# Shaping a nanobody against a YcgL domain

The target is the YcgL domain-containing protein EPO03_09340, from Gammaproteobacteria.

Target sequence: MTSADKVLCKVYRSPRRGELYLYVTREQDLAPVPDDLLQRFGTPELALTLALTPDRTLARANTGEVLAALHERGWFLQLPPLPDAGIAAIAGRNEKLPRGG

Starting nanobody, numbered sequentially along the chain: EVQLVESGGGLVQAGGSLRLSCAASGFTFSRNIMTWYRQAPGKEREWVAAIVSKGITVYADSVKGRFTISRDNSKNTVYLQMNSLKPEDTAVYYCNVSLLSGDLRRYNYWGQGTQVTVSS

Folding the sequences together gives this model.
Amino acid sequence: MTSADKVLCKVYRSPRRGELYLYVTREQDLAPVPDDLLQRFGTPELALTLALTPDRTLARANTGEVLAALHERGWFLQLPPLPDAGIAAIAGRNEKLPRGG
Amino acid sequence: EVQLVESGGGLVQAGGSLRLSCAASGFTFSRNIMTWYRQAPGKEREWVAAIVSKGITVYADSVKGRFTISRDNSKNTVYLQMNSLKPEDTAVYYCNVSLLSGDLRRYNYWGQGTQVTVSS
Repeated sequence: MTSADKVLCKVYRSPRRGELYLYVTREQDLAPVPDDLLQRFGTPELALTLALTPDRTLARANTGEVLAALHERGWFLQLPPLPDAGIAAIAGRNEKLPRGG
Repeated sequence: EVQLVESGGGLVQAGGSLRLSCAASGFTFSRNIMTWYRQAPGKEREWVAAIVSKGITVYADSVKGRFTISRDNSKNTVYLQMNSLKPEDTAVYYCNVSLLSGDLRRYNYWGQGTQVTVSS
């Protein structure tokens, strides 16, 4: 029975790119994060710590995706949220549907 | 080119079981998280389950205990075993992989979907 019920997390925000957030585990912190990612992210600023469970609602990310990424590689990069309704019309630019084969 | 092809959907009575498969190509399957989503008519796409490269699984609360995600890296295939099906599980099920590029862009790839219909 393999289930990721709870992960203690730190959430960092980017000083360089507003609304860019990086989730890491409390245990590993930034250690598993690739250096080139951190260069583009900038000096991480701790925004909060939390216990992440599958039933916890995140405003800007799917909790299941975050948990899977934390188990896979120890970090999850949250893309910028939509700042207002006008930008919602381009919400799909960071997500593409594959063409059917 | 990334390709994901779902199969195994169909019509089943409540309480029944189905096993979905997703054949994957065009990326390093064994090193990536594979995910199932579903979308019922008129509703937003819902995350269902994910399996990481090392086999750890995560489930949405609505399916936990009834669905089992698994993978076979030798066949580049991810599976969703669905037991104790309920009418509310009726949806098109999509296989997904999310790849992060070096420019900090996330690309989501989806299959065509496979229909699951659960009658009461």

All structures here are models, and their effects on binding are computed rather than measured.

## Step 1

In the nanobody, Val52→Thr/Gly102→Ser/Tyr109→Gln is predicted to boost binding, and this design becomes the current lead. In CDR2, Thr52 keeps valine's contacts with target helix residues Ala68 and Glu72 and adds His71. In CDR3, Ser102 preserves a backbone hydrogen bond to target Arg40. Tyr109 only grazed target Lys96, whereas Gln109 rests against target Asn94 and hydrogen-bonds to the Glu95 backbone. The new contacts plausibly help, but no swap can take sole credit.

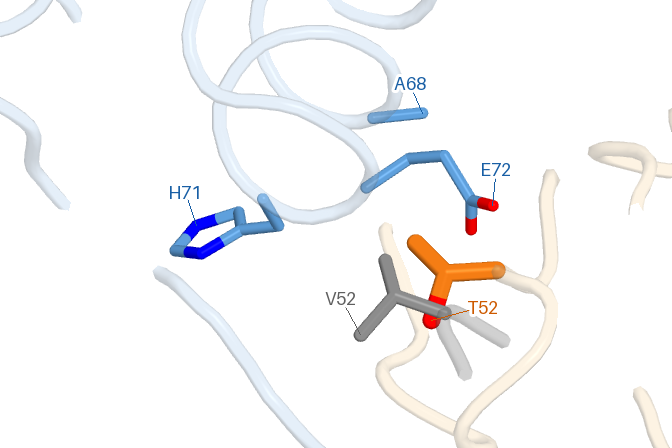
Val52→Thr beside target Ala68, His71 and Glu72, with the old side chain gray, the new one orange and target residues blue. In every panel, a dashed line is a polar contact in that particular model; a bond that most other predictions lack is treated as absent in the text.

## Step 2

Gly55→Glu/Arg106→Lys is predicted to diminish binding relative to the current lead. CDR2 position 55 makes no lasting contact with either residue. In CDR3, Arg106 hydrogen-bonded to the backbone of target Leu77 and lay against Leu79; lysine trades these for a salt bridge with target Glu65. Keeping the charge may not replace arginine's broad hydrogen-bonding head.

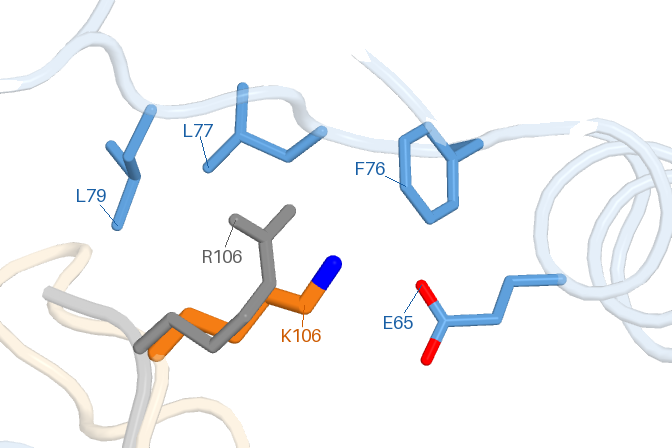
Arg106→Lys with target Glu65, Phe76, Leu77 and Leu79.

## Step 3

With Thr52→Tyr/Ser102→Thr/Asp103→Glu, binding is predicted to diminish sharply. The complex cannot be modelled reliably, so the new contacts are unknown. Thr52 sat against the target helix at Ala68, His71 and Glu72, where a large ring may not fit. The CDR3 swaps near target Arg40 are chemically milder but cannot be cleared.

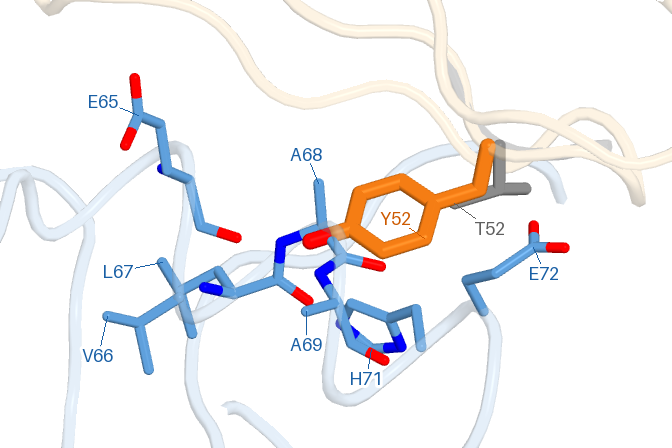
Thr52→Tyr laid onto the earlier pose, near target Ala68, His71 and Glu72.

## Step 4

On its own, Ile56→Ala is predicted to diminish binding. This CDR2 isoleucine leaned on target His71, which alanine does not reach. The nanobody resettles: its framework residues Tyr37 and Trp47 gain contacts with target Asn62 and Pro54, respectively, while its Thr52 also loses His71. A methyl group seems too small to hold this edge of the interface.

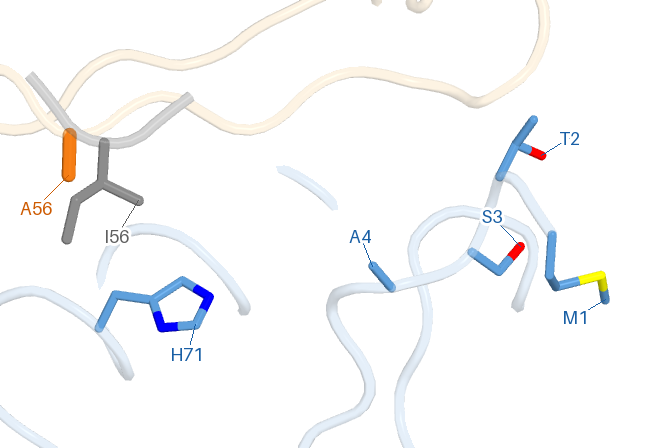
Ile56→Ala with target His71 and Met1 through Ala4.

## Step 5

Gly55→Asn/Arg105→Met/Tyr107→Gly is also predicted to diminish binding. Asn55 stays clear of the target, and Met105 in CDR3, like arginine, makes only glancing contact. Glycine removes the Tyr107 ring that covered target loop residues Leu97 and Pro98, and the binder's Thr52 slips off target His71. Losing that nonpolar cover, while making CDR3 more flexible, is a plausible cost.

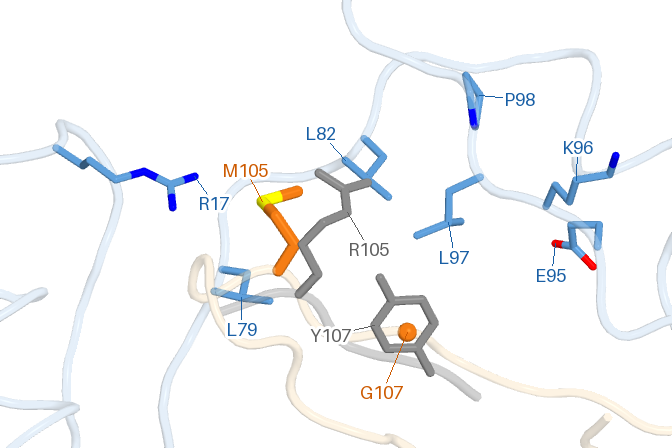
Arg105→Met/Tyr107→Gly with target Arg17, Leu79, Leu82, Leu97 and Pro98.

## Step 6

A steep drop follows Val58→Gln/Ser101→Lys/Asp103→Gly, which is predicted to diminish binding and yields no dependable model. Val58 in CDR2 lay on target Leu67 and Ala68, a nonpolar patch that offers an amide little. The replaced CDR3 residues hardly met the target, though swapping them could alter the loop's shape and charge.

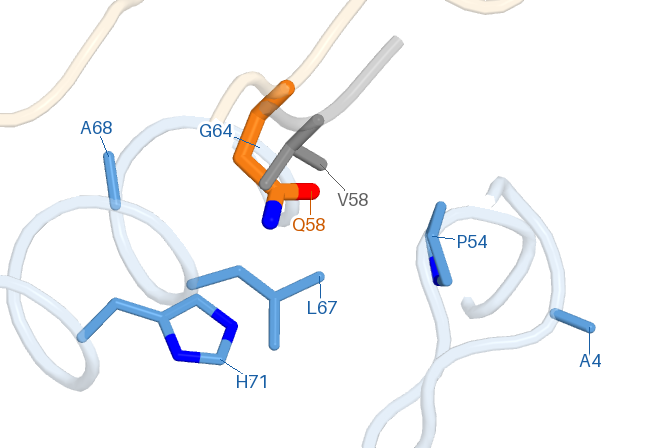
Val58→Gln with target Ala4, Leu67, Ala68 and His71.

## Step 7

Ser53→Asp/Ser102→Gly is predicted to diminish binding greatly, leaving the placement uncertain. Ser53 in CDR2 hydrogen-bonded to target Glu72 through both backbone and side chain. Aspartate would remove the hydroxyl donor and set one negative charge against another. Since Gly102 merely restores the starting residue, which also bonded to target Arg40, Asp53 is the likelier cause.

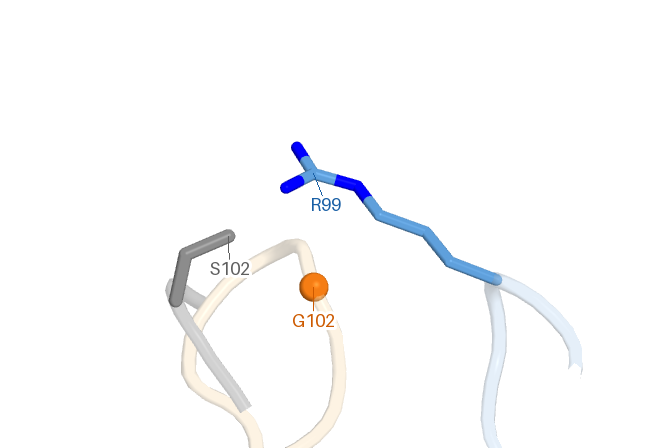
Ser102→Gly laid onto the earlier pose, near target Arg99.

## Step 8

For Ala50→Leu/Ser102→Arg/Tyr107→Ser, binding is predicted to diminish severely, and no trustworthy complex emerges. Each swap carries a possible cost. Leucine may crowd target Ala68, which Ala50 in CDR2 just brushed; Arg102 brings positive charge toward target Arg40; and Ser107 lacks the ring that covered target Leu97 and Pro98.

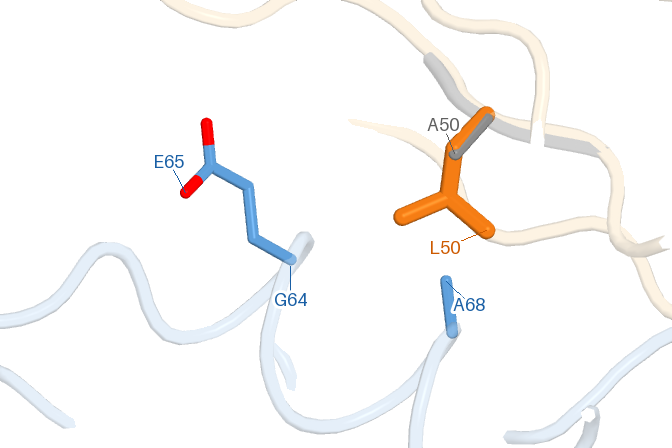
Ala50→Leu laid onto the earlier pose, near target Gly64, Glu65 and Ala68.

## Step 9

The single swap Arg105→Tyr is predicted to diminish binding. Arginine skimmed target Leu79, and tyrosine only skims Leu79 and Leu82. The nanobody moves and its Thr52 loses target His71, as in the design carrying Met105. Arginine may help set the overall orientation, but its local contacts do not explain the result.

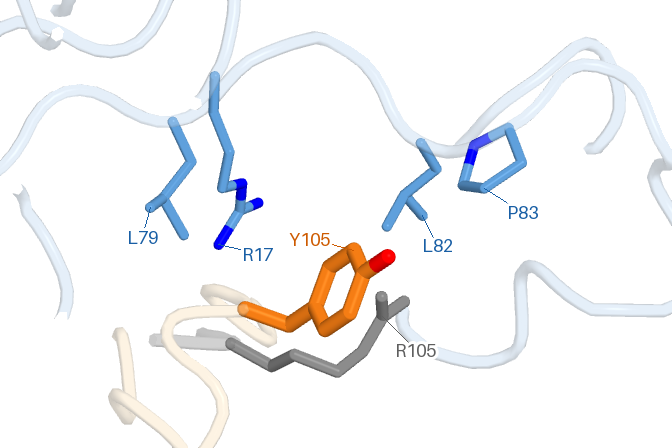
Arg105→Tyr with target Arg17, Leu79, Leu82 and Pro83.

## Step 10

Ser53→Leu/Arg106→Lys/Asn108→Phe is predicted to diminish binding by a wide margin, with no credible arrangement of the partners. Leucine cannot supply Ser53's side-chain hydrogen bond to target Glu72, and Lys106 lacked arginine's bond to target Leu77 in step 2. Asn108 in CDR3 held target Glu95 through its backbone, so phenylalanine's effect is harder to judge.

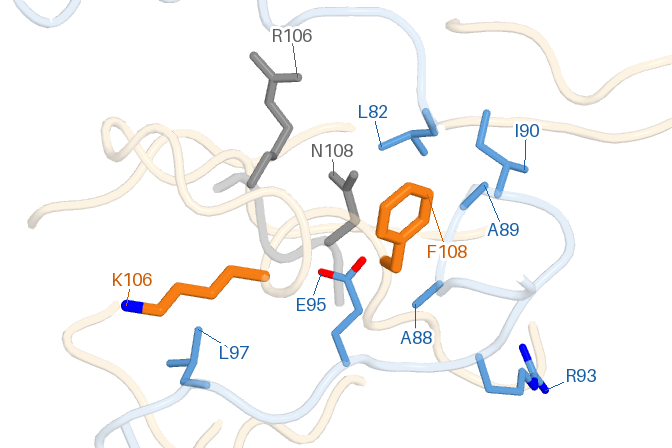
Asn108→Phe/Arg106→Lys laid onto the earlier pose, with target Leu82, Arg93, Glu95 and Leu97.

## Step 11

Ile33→Lys/Gly55→Ala is predicted to diminish binding heavily, and the model finds no convincing fit. Ile33 in CDR1 covered target Ala68, Ala69 and Glu72. Despite the nearby glutamate, this largely nonpolar seat may be a poor place to bury a charge. Gly55 made no lasting contact, but its backbone freedom could matter to CDR2.

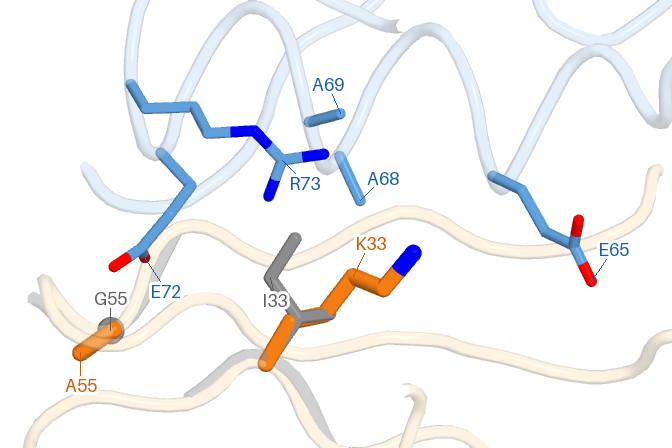
Ile33→Lys/Gly55→Ala laid onto the earlier pose, with target Ala68, Ala69 and Glu72.

## Step 12

Under Ser53→Asn/Tyr107→Gln/Gln109→Thr, binding is predicted to diminish markedly, and the docking is unresolved. The swaps disturb Ser53's grip on target Glu72, Tyr107's cover of target Leu97 and Pro98, and Gln109's hold on target Asn94 and Glu95. The replacements can all hydrogen-bond, but may have the wrong reach or shape.

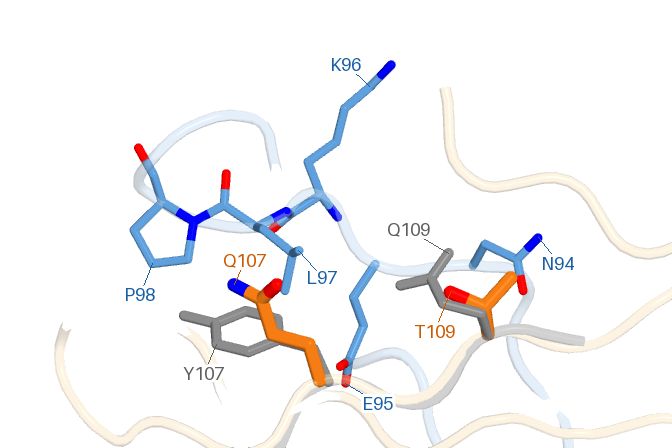
Tyr107→Gln/Gln109→Thr laid onto the earlier pose, along target Asn94 through Pro98.

## Step 13

Val58→Ile/Asp103→Gln/Asn108→His is predicted to boost binding and replaces the step 1 design as the current lead. Ile58 brings a larger nonpolar side chain to target Leu67 and Ala68. Gln103 remains only loosely near target Arg40. As the complex rearranges, His108 gives up asparagine's backbone bond to target Glu95 and lightly meets Glu65. Fuller packing at position 58 may contribute, but the contacts do not clearly explain the gain.

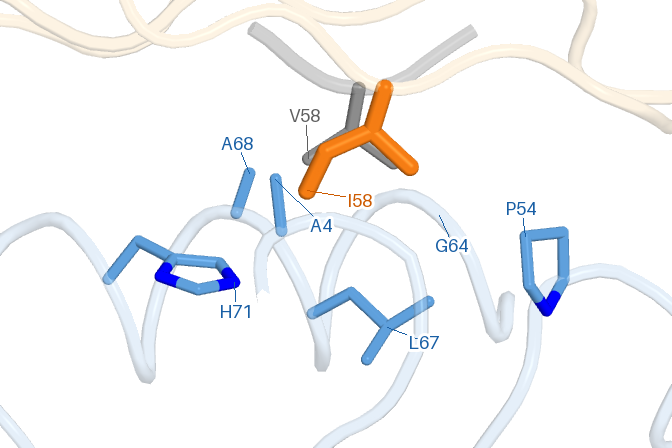
Val58→Ile with target Ala4, Leu67, Ala68 and His71.

## Step 14

Tyr59→Leu is predicted to leave binding essentially unchanged and is not kept. This CDR2 tyrosine only brushed target Pro54, and leucine makes no lasting contact. The position seems to lie outside the working interface.

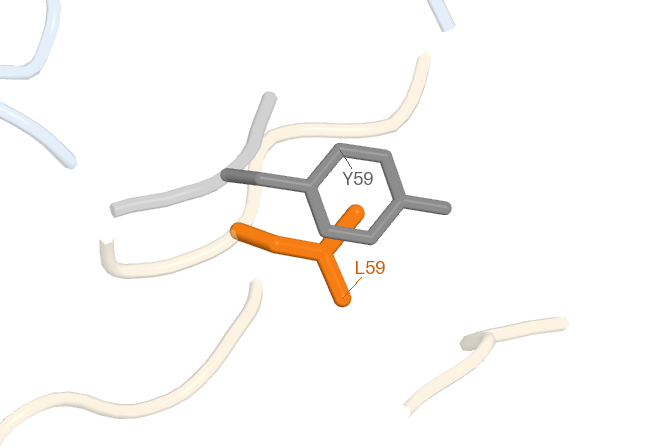
Tyr59→Leu, with no target residue close enough to be drawn.

## Step 15

By itself, Leu104→Trp is predicted to boost binding, giving a new current lead. This CDR3 leucine met target Arg40 and Leu77. Tryptophan instead spreads across target Pro34, Asp36, Leu37 and Trp75 and hydrogen-bonds to Asp36. An indole likely suits the site because it pairs a broad nonpolar face with an NH donor.

The nanobody also repositions. Among other changes, its Leu100 and Arg105 settle against target Arg73 and Leu79, respectively, and its Arg106 moves away from the like-charged target Arg73. These gains apparently outweigh losing the binder's Ile33 contact with target Ala69 and its Ser98 hydrogen bond to target Glu65.

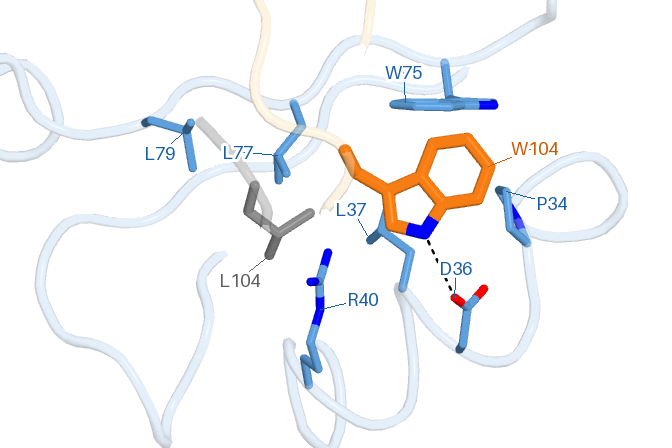
Leu104→Trp with target Pro34, Asp36, Leu37, Arg40, Trp75 and Leu77.

## Step 16

Ile33→Phe/Thr52→Ser/Ser98→Thr is predicted to diminish binding drastically, with no reliable structure to inspect. Ile33 and Thr52 both met the target helix around Glu72. Enlarging one and trimming the other may spoil their joint fit, while Thr98 adds bulk in CDR3 near target Glu65.

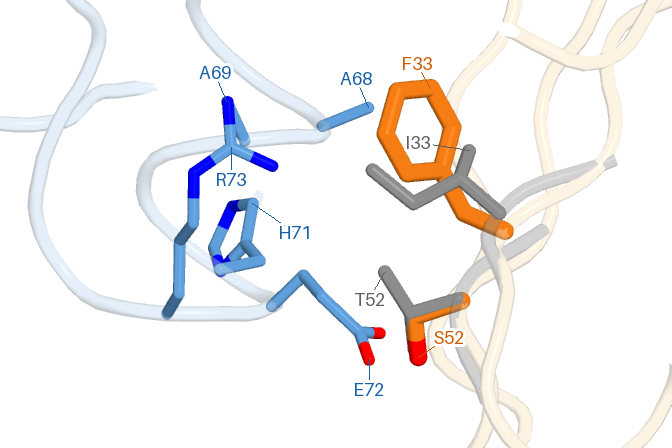
Ile33→Phe/Thr52→Ser laid onto the earlier pose, with target Ala68, His71 and Glu72.

## Step 17

With Lys54→Asn/Leu100→Gln/Trp104→Phe, binding is predicted to diminish steeply. CDR2 position 54 still only skirts target Glu72. In CDR3, Gln100 abandons leucine's contacts with target Arg73 and Trp75. Phe104, lacking an NH donor, loses the bond to target Asp36 and lies against Leu37, Arg40 and Leu77.

In the altered complex, the binder's Arg106 loses its hold on target Glu65, Phe76 and Leu77 and approaches Arg73 again. The pattern suggests that these CDR3 contacts support one another.

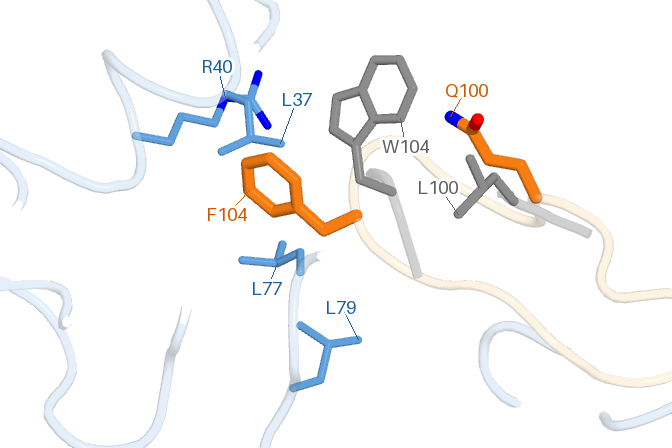
Trp104→Phe/Leu100→Gln, with the old binder laid onto the new pose, near target Leu37, Arg40, Leu77 and Leu79.

## Step 18

Ile56→Val/Ser98→Ala is predicted to boost binding, and the pair joins the current lead. Unlike the alanine of step 4, Val56 stays against target His71, so a branched side chain seems sufficient. Ala98 drops a hydroxyl that had already lost its bond to target Glu65. Shedding an unpaired polar group could help, though the unchanged contacts leave the cause open.

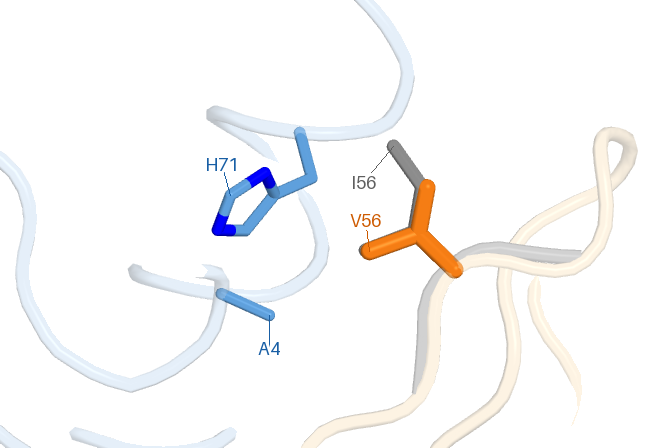
Ile56→Val, with the old binder laid onto the new pose, beside target Ala4 and His71.

## Step 19

Ile33→Val/Ser102→Pro/Gln109→Pro is predicted to diminish binding. Val33 keeps target Glu72 but loses Ala68, and Pro102 gives up a faint contact with target Asp36. Pro109 forfeits glutamine's hydrogen bonds to target Asn94 and Glu95. The binder's Leu100 and Arg105 also leave target Arg73 and Leu82, respectively, perhaps because the prolines, rigid and lacking a backbone NH, reshape CDR3.

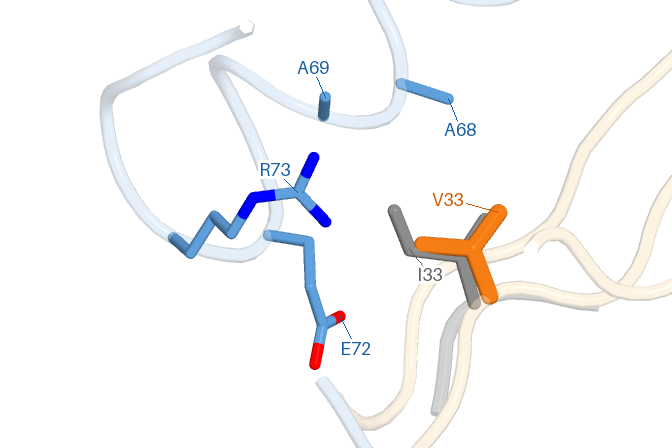
Ile33→Val with target Ala68, Ala69, Glu72 and Arg73.

## The resulting design

The best design is that of step 18, carrying Val52→Thr/Ile56→Val/Val58→Ile/Ser98→Ala/Gly102→Ser/Asp103→Gln/Leu104→Trp/Asn108→His/Tyr109→Gln. It is predicted to bind far better than the start, and its interface is modelled with confidence.

Final sequence: EVQLVESGGGLVQAGGSLRLSCAASGFTFSRNIMTWYRQAPGKEREWVAAITSKGVTIYADSVKGRFTISRDNSKNTVYLQMNSLKPEDTAVYYCNVALLSSQWRRYHQWGQGTQVTVSS

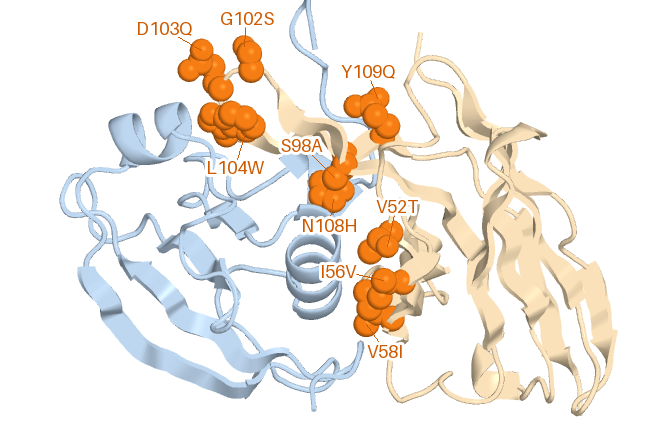
The whole final complex, with the target pale blue, the binder pale orange and side chains that differ from the start as orange spheres.

## What this target wants

Along the target helix from Leu67 to Glu72, the predictions favor compact, branched side chains: the binder's Ile33, Thr52, Val56 and Ile58, with Ser53 hydrogen-bonding to target Glu72. At the binder's framework, Trp47 rests on target Asn62 and Gly64, and Lys64 pairs with target Asp5.

In CDR3, the clearest preference is tryptophan at 104, covering target Pro34, Leu37 and Trp75 while bonding to Asp36. The models also favor nonpolar Leu100 against target Arg73 and Trp75, Arg105 beside target Leu79 and Leu82, and Arg106 linking target Glu65 with the Leu77 backbone. The target loop from Asn94 to Pro98 takes the binder's Tyr107 ring and hydrogen bonds from His108 and Gln109, with His108 again bonding to target Glu95 in the final model.

Single swaps argue against alanine at binder position 56 and tyrosine at 105. Combined swaps argue, less specifically, against bulk or charge facing the helix, replacing Gly55, Ser53, Arg106 or Tyr107, polar residues at 58 or 100, and prolines in CDR3.